A nanobody against a Pseudomonas DUF1652 protein, substitution by substitution

The target was a DUF1652 domain-containing protein from Pseudomonas, possibly a single domain of it. The site comprised a helical face, a neighbouring strand and loop, and a strand at the C-terminus.

Target sequence: MQTYLQAKRILEDSFAPYGCRCTLEADGSMTVQLLAPNSTDVELTVPKIPRQDWNSLRAVARLALELRQTLDLAILQKDRPASAMHQKAS

Starting nanobody (VHH): QVQLQESGGGLVQPGGSLRLSCAASGFTFSDNLMNWVRQAPEKGLEWVSAISGTGRRTYYKDSVKGRFTVSRDNAKNTLYLQMNSLKPEDAAQYYCAKLSYDYYGTELYRGQGTQVTVSS

The two are predicted to dock like this:
């Protein structure tokens, strides 16, 4: 079982060069904010993540991967040319 | 090989609704975060929404939050986007998409897209 502090440490180290701020809510859920590099500007906020999504190393790893993928696409509009990602039509 | 096929686009008036579908094959659908992205003429790709492999977590661009709902049916390997309260700025080619990471970088797989047109 992962504690909140263990999950927070893992997540906050997972998003370089983007910052990550975790907050434990009163209901036991976690809010994660992903921040622009060297900035307090929030790129993505994910509220109310239930404990089951971070209560093991496997769960935290899966959560981190989902957040990274979501962040990569959420900032896509800042890299207006598609050259930052390889695109393949099926 | 990854195959994604979008459908459900069309012409609607402002305030109207459309439901987009995406049929997926060639990968384990339920293991993959799935995305909707869109592209208006002479613009880059814009991310719209994402849904986790289990469907338990959904993510939205702020401009569509409250109007669009992403969902999936893992038994049918199908991704959906319910679009309500459509605005002219939502008009675009909409693509179902997934990311893959390799040593060359991030690869974005998408289908041929489906056109959403919003006009009176």
């Amino acid at each position: 079982m992962q504690t909140y502090l263990q999950a927070k440490r893992i997540l906050e180290d997972s998003f370089a060069p983007y910052g990550c701020r975790c907050t434990l809510e009163a209901d036991g859920s976690m809010t994660v904010q992903l921040l622009a590099p060297n900035s307090t500007d929030v790129e993505l906020t994910v509220p109310k993540i239930p404990r089951q999504d971070w209560n093991s190393l496997r769960a935290v790893a899966r959560l981190a991967l989902e957040l990274r993928q979501t962040l990569d696409l959420a900032i896509l509009q800042k890299d207006r040319p598609a050259s930052a990602m390889h695109q393949k039509a099926s | 090989q990854v195959q994604l096929q979008e459908s459900g686009g069309g012409l609607v008036q402002p305030g109207g609704s459309l439901r987009l579908s995406c049929a997926a094959s060639g990968f384990t659908f339920s293991d993959n975060l799935m995305n909707w992205v869109r592209q208006a003429p002479e613009k880059g790709l814009e991310w719209v929404s994402a849904i986790s492999g289990t469907g338990r977590r959904t993510y939205y661009k702020d401009s569509v939050k409250g109007r669009f709902t992403v969902s999936r049916d893992n038994a049918k390997n199908t991704l959906y986007l319910q679009m309500n309260s459509l605005k002219p700025e939502d008009a675009a080619q909409y693509y179902c998409a997934k990311l893959s990471y390799d040593y060359y970088g991030t690869e974005l797989y998408r289908g041929q897209g489906t056109q959403v047109t919003v006009s009176s």

Nothing was measured here; every structure and outcome came from computational prediction. Numbering runs sequentially along each chain and follows no antibody scheme.

In the starting model, the binder's CDR1 and CDR2 met the target helix around E66, while CDR3 and the following framework paired with the target strand beginning at H86. In each round, a script made one substitution in the template, meaning the best design so far.

Round 1 changed Y to F at position 109 in CDR3, where the tyrosine lay against target K88. Neither template nor variant was predicted to be the better binder, so the template stayed. Phenylalanine kept the contact, suggesting that the hydroxyl contributed little.

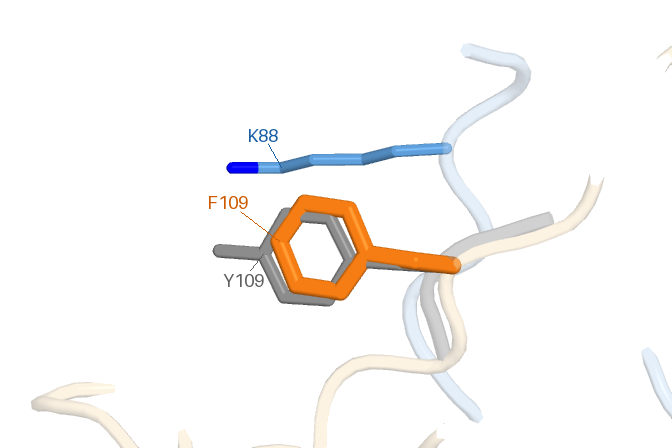
Y to F at position 109 beside target K88, with the old side chain gray, the new one orange and the target blue. These views use one predicted model apiece and draw its polar contacts as dashes; some don't hold up in repeat predictions, and the text doesn't count them.

Round 2 changed E to T at position 107 in CDR3, where the glutamate only grazed target H86. The predicted consequence for complex formation was a gain, and the variant became the template. Threonine rested against target K88, and binder R110 picked up target A89. A β-branched residue may have suited this strand-like stretch, or removing the glutamate may have been enough.

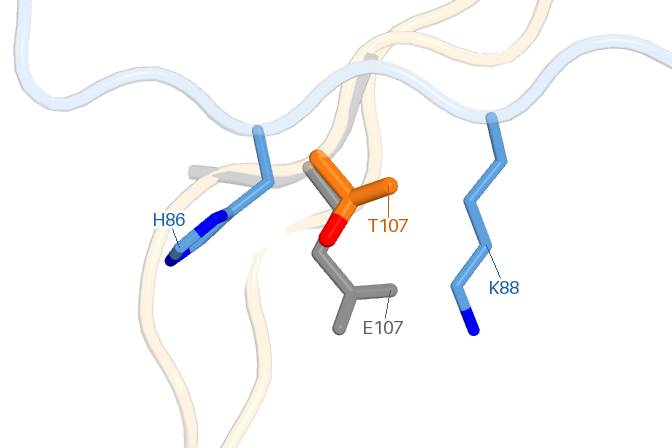
E to T at position 107, with target H86 and K88.

Round 3 changed L to N at position 33 in CDR1, where the leucine sat against target E66 and Q69. The N33 form was predicted to grip the target more tightly and was carried forward. Asparagine still touched E66 and now hydrogen-bonded to Q69. Binder S52 and R57 also gained contact with target E66, and binder Y101 with target R68. A compact amide probably matched this polar patch better than a hydrocarbon did.

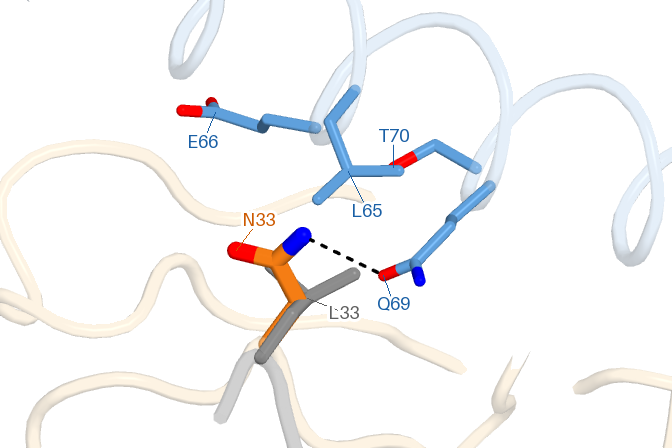
L to N at position 33, with target L65, E66, Q69 and T70.

Round 4 changed R to N at position 57 in CDR2. The arginine lay against target D53 and E66 and formed salt bridges with them. Of the two designs, the template was by far the better predicted binder and was kept. The variant could not be placed reliably on the target, presumably because a short, neutral side chain could neither span those carboxylates nor offset their charge.

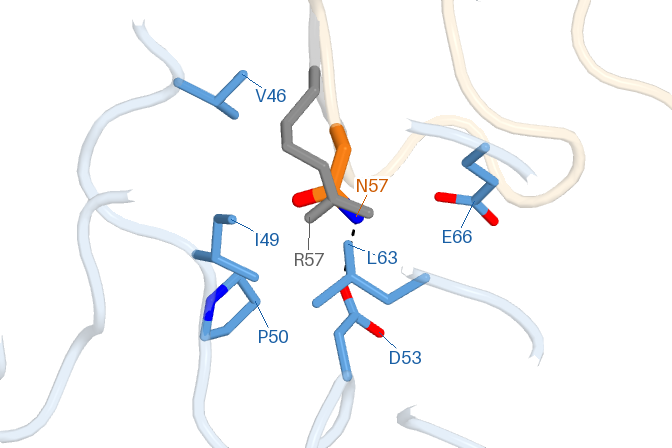
R to N at position 57, with target residues including D53 and E66.

Round 5 changed L to T at position 108 in CDR3. The leucine contacted target M85 and Q87, and its backbone paired with target H86 and K88. The computed effect on binding was a large loss, and the template stood. Threonine merely brushed those residues, while binder L99 and T106 lost target M85 and binder R110 lost target A89. The leucine likely anchored a hydrophobic cluster around the methionine that held the strands together.

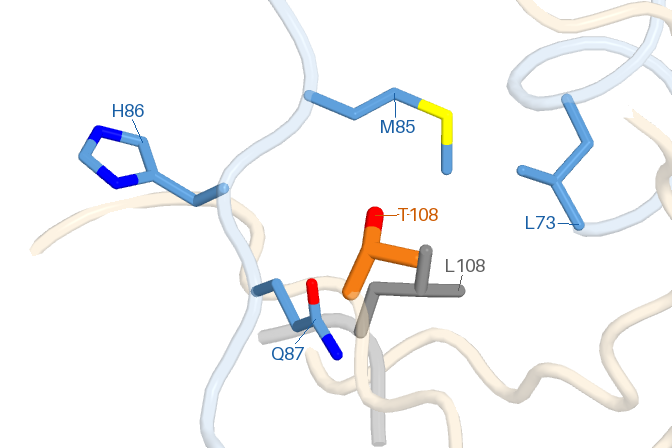
L to T at position 108, with target L73, M85, H86 and Q87.

Round 6 changed T to R at position 107, where the threonine rested on target K88. The R107 form was predicted to hold on about as tightly, and threonine stayed. Arginine found no lasting partner, and several nearby contacts lapsed, including the backbone bond from binder L108 to target H86. The gain in round 2 may therefore have owed more to losing glutamate than to touching K88.

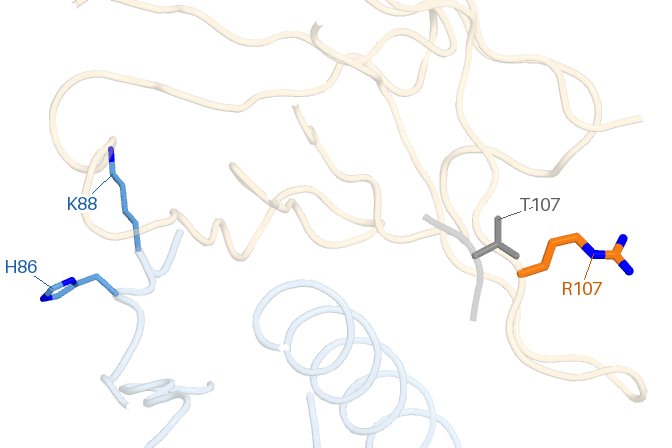
T to R at position 107, with target H86 and K88.

Round 7 changed N to W at position 33, where the asparagine touched target E66 and hydrogen-bonded to target Q69. Between template and variant, the prediction strongly favored the template, which was retained. No dependable complex emerged with tryptophan. The indole was probably too large for a position so close to the helix.

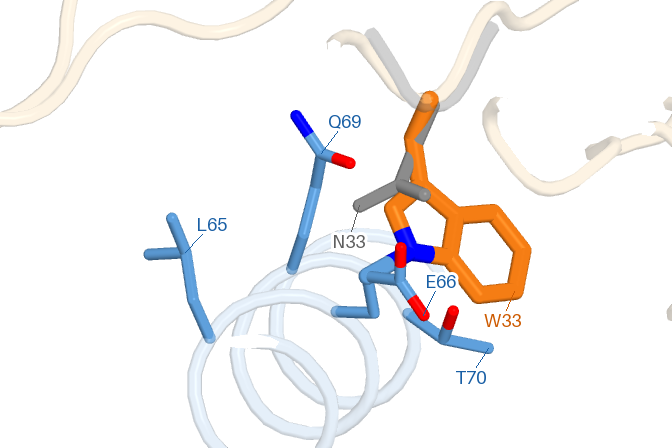
N to W at position 33, with target L65, E66, Q69 and T70.

Round 8 changed Y to F at position 59 in CDR2. The tyrosine lay against target V46, E66 and T70 and hydrogen-bonded to E66. The predicted result was a large loss of binding, so tyrosine stayed. Phenylalanine contacted target V46, L67 and T70 but no longer E66, and binder R57 also stopped nestling against that glutamate. Despite new contacts from binder N33 and W47, the hydroxyl's bond was apparently hard to replace.

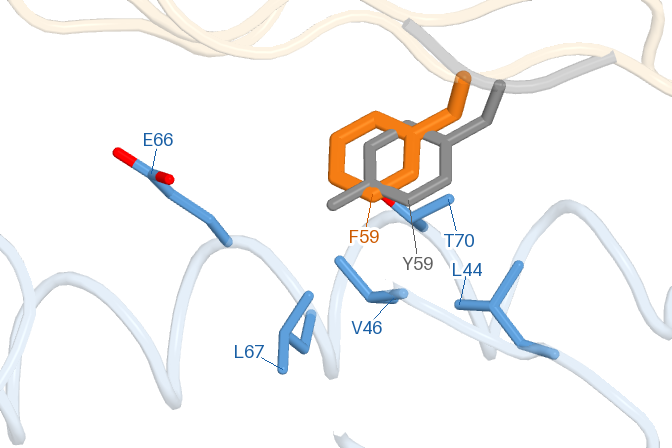
Y to F at position 59, with target L44, V46, E66, L67 and T70.

Round 9 changed N to Y at position 33, replacing the amide that met target E66 and Q69. The Y33 form was predicted to bind far less tightly and was dropped. It had no trustworthy placement on the target. Tyrosine can hydrogen-bond, so bulk seemed the likelier problem, as with tryptophan.

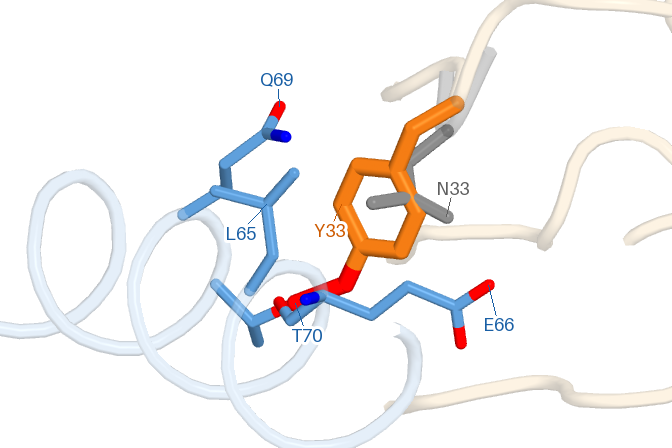
N to Y at position 33, with target L65, E66, Q69 and T70.

Round 10 changed S to M at position 30 in CDR1, where the serine made only glancing contact with target R62. Neither design came out ahead in predicted binding, and the template stayed. Methionine made no persistent contact, which suggested that this position lay outside the working interface.

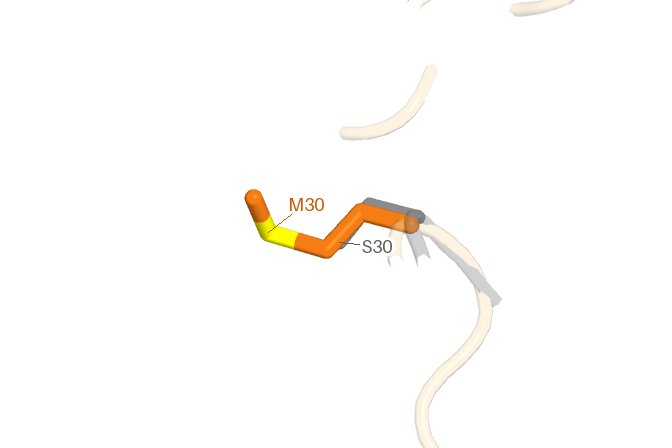
S to M at position 30, with no target residue near enough to draw.

Round 11 changed R to Y at position 57, where the arginine bridged target D53 and E66. For complex formation, the prediction was a large loss, and arginine was kept. The variant adopted no convincing binding mode. A large neutral residue had now fared as poorly as a small one, pointing to a need for the positive charge.

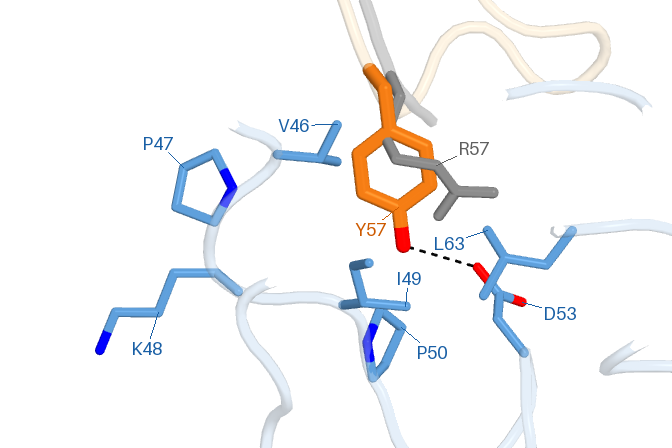
R to Y at position 57, with target residues including V46, P50, D53 and L63.

Round 12 changed Y to G at position 59, removing the side chain that met target V46, E66 and T70. The G59 form had a far weaker predicted hold and was set aside. Its position on the target was left uncertain. Glycine gave up the ring as well as the hydroxyl, probably leaving a gap and perhaps loosening the binder's backbone.

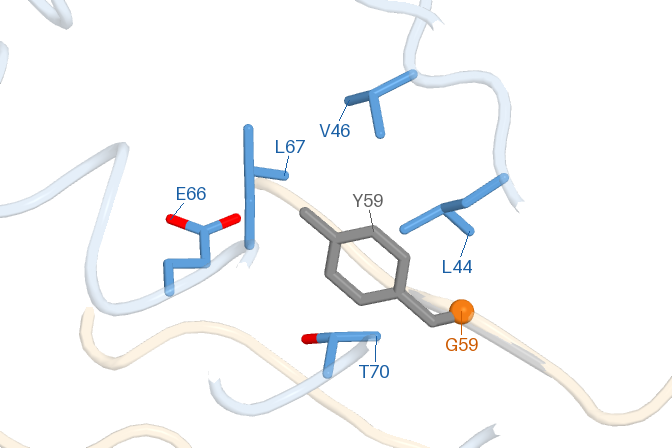
Y to G at position 59, laid onto the template's pose, with target L44, V46, E66, L67 and T70.

Round 13 changed Y to D at position 104 in CDR3, where the tyrosine had no consistent partner on the target. Of the two, the variant was the better predicted binder, and it became the template. Aspartate only skimmed target H86, so the contacts did not explain the gain. An effect on loop conformation or a weak electrostatic attraction was possible.

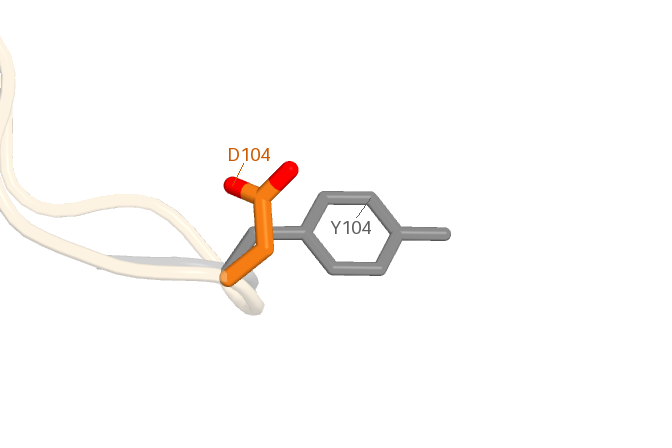
Y to D at position 104, with no target residue near enough to draw.

Round 14 changed R to Y at position 57 in the new template, whose arginine still formed salt bridges with target D53 and E66. The modelled consequence was again a large loss of binding, and the template held. No reliable complex was found, consistent with the acidic patch still needing a cation after the change in CDR3.

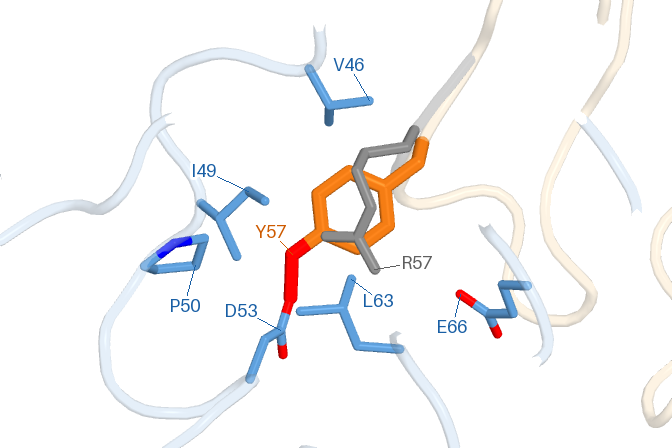
R to Y at position 57, with target residues including D53, L63 and E66.

Round 15 changed T to N at position 54 in CDR2, where the threonine had no regular contact with the target. The N54 form was expected to grip about as tightly and was not adopted. Asparagine hydrogen-bonded to target D53 and binder R57 reached target V46, while binder T106 lost its backbone bond to target H86. These changes may have cancelled, or each may have mattered little.

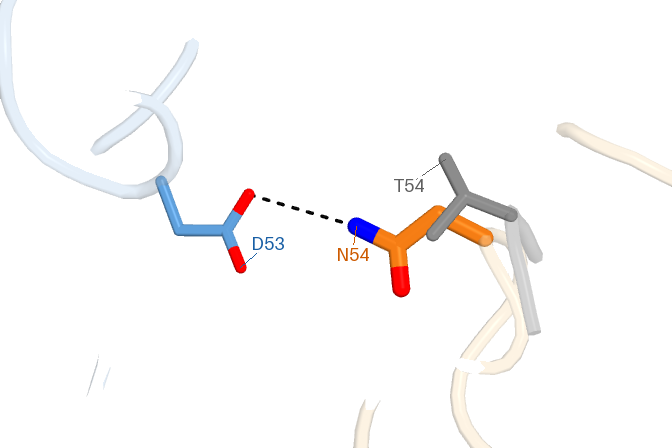
T to N at position 54, with target D53.

Round 16 changed L to H at position 99 in CDR3. The leucine touched target Q69, L73 and M85, and its backbone hydrogen-bonded to Q69. The better binder of the pair was predicted to be the template, which stayed. Histidine still touched Q69 and L73 but lost M85 and the backbone bond, and binder Y101 slipped off target L65 and R68. A polar ring probably fitted poorly between the target's leucine and methionine.

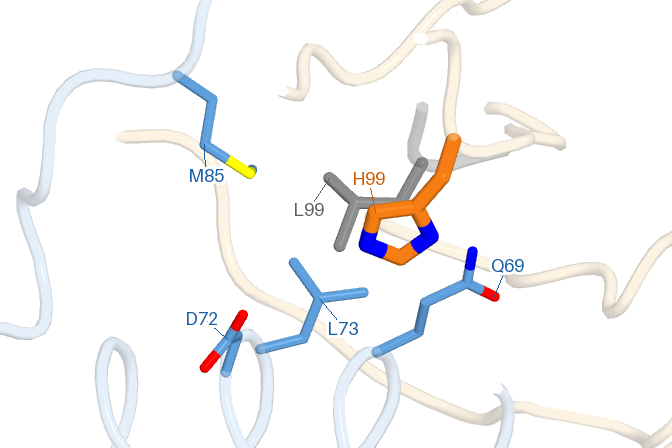
L to H at position 99, with target Q69, D72, L73 and M85.

Round 17 changed Y to N at position 101 in CDR3. The tyrosine lay across target L65, R68 and Q69, hydrogen-bonding to target D72 and the Q69 backbone. The computed effect on complex formation was a loss, so tyrosine was retained. Asparagine made only a hydrogen bond to Q69, and binder T106 let go of target M85 and H86. The shorter side chain seemingly could neither cover the helix nor reach D72.

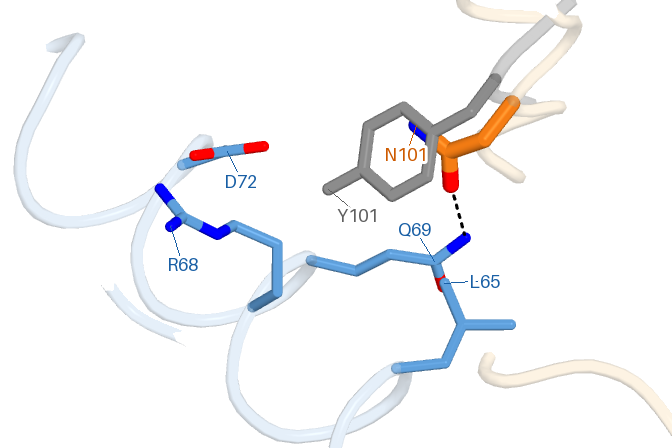
Y to N at position 101, with target L65, R68, Q69 and D72.

Round 18 changed A to Y at position 50 in CDR2, where the alanine lightly touched target T70. The Y50 form was predicted to bind much more weakly and was discarded. It could not be positioned with any certainty. The alanine probably occupied a tight space under the helix, with no room for a ring.

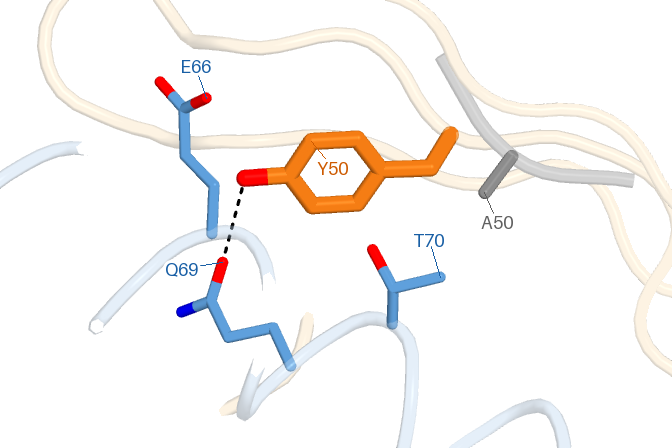
A to Y at position 50, with target E66, Q69 and T70.

Round 19 changed T to I at position 106 in CDR3. The threonine contacted target M85 and paired its backbone with target H86. Of the two, the template was much the better predicted binder and was kept. Isoleucine still met M85 and binder K61 gained a hydrogen bond to target Q77, but the H86 pairing went, as did binder L99's backbone bond to target Q69. That pairing had lapsed harmlessly in round 15, so it could not alone explain the drop; the loop may have shifted more broadly.

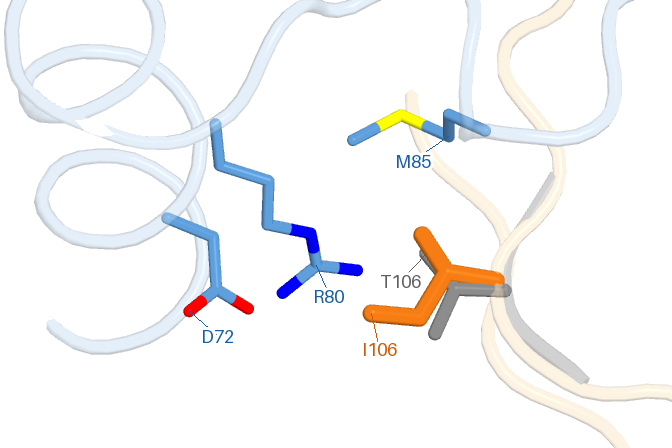
T to I at position 106, with target D72, R80 and M85.

The best design was the template from round 13, combining L to N at position 33, Y to D at position 104 and E to T at position 107. It was predicted to bind far better than the starting nanobody, with a confidently modelled interface.

Final sequence: QVQLQESGGGLVQPGGSLRLSCAASGFTFSDNNMNWVRQAPEKGLEWVSAISGTGRRTYYKDSVKGRFTVSRDNAKNTLYLQMNSLKPEDAAQYYCAKLSYDYDGTTLYRGQGTQVTVSS

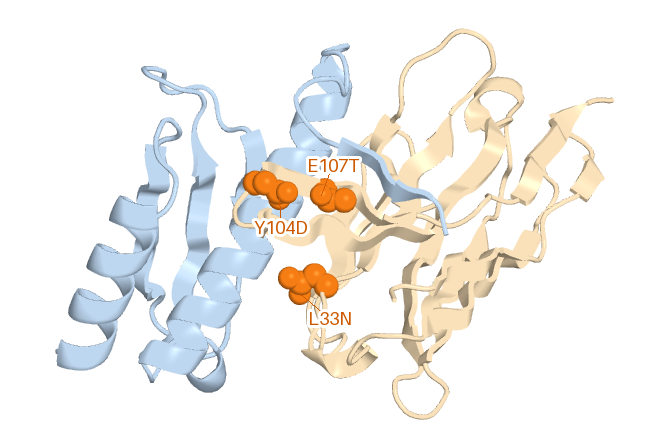
The whole final complex, with the target pale blue, the binder pale orange and the side chains that differ from the start as orange spheres.

The predictions favored a binder that met the target's acidic and polar surface with matching chemistry. That meant arginine at position 57 for target D53 and E66, tyrosine with its hydroxyl at 59 for E66, and a small amide at 33 for target Q69. In CDR3 they favored leucines at 99 and 108 around target M85, tyrosine at 101 reaching along the helix to target D72, and threonine at 106, with the backbone paired to the target's C-terminal strand. Aspartate was preferred to tyrosine at 104, and threonine or arginine to glutamate at 107, while binder positions 30, 54 and 109 tolerated the substitutions tried. The changes to avoid, by these predictions, were aromatic bulk at 33 or 50, a neutral residue at 57, loss of the tyrosine at 59 or 101, polar replacements at 99 or 108, and isoleucine at 106.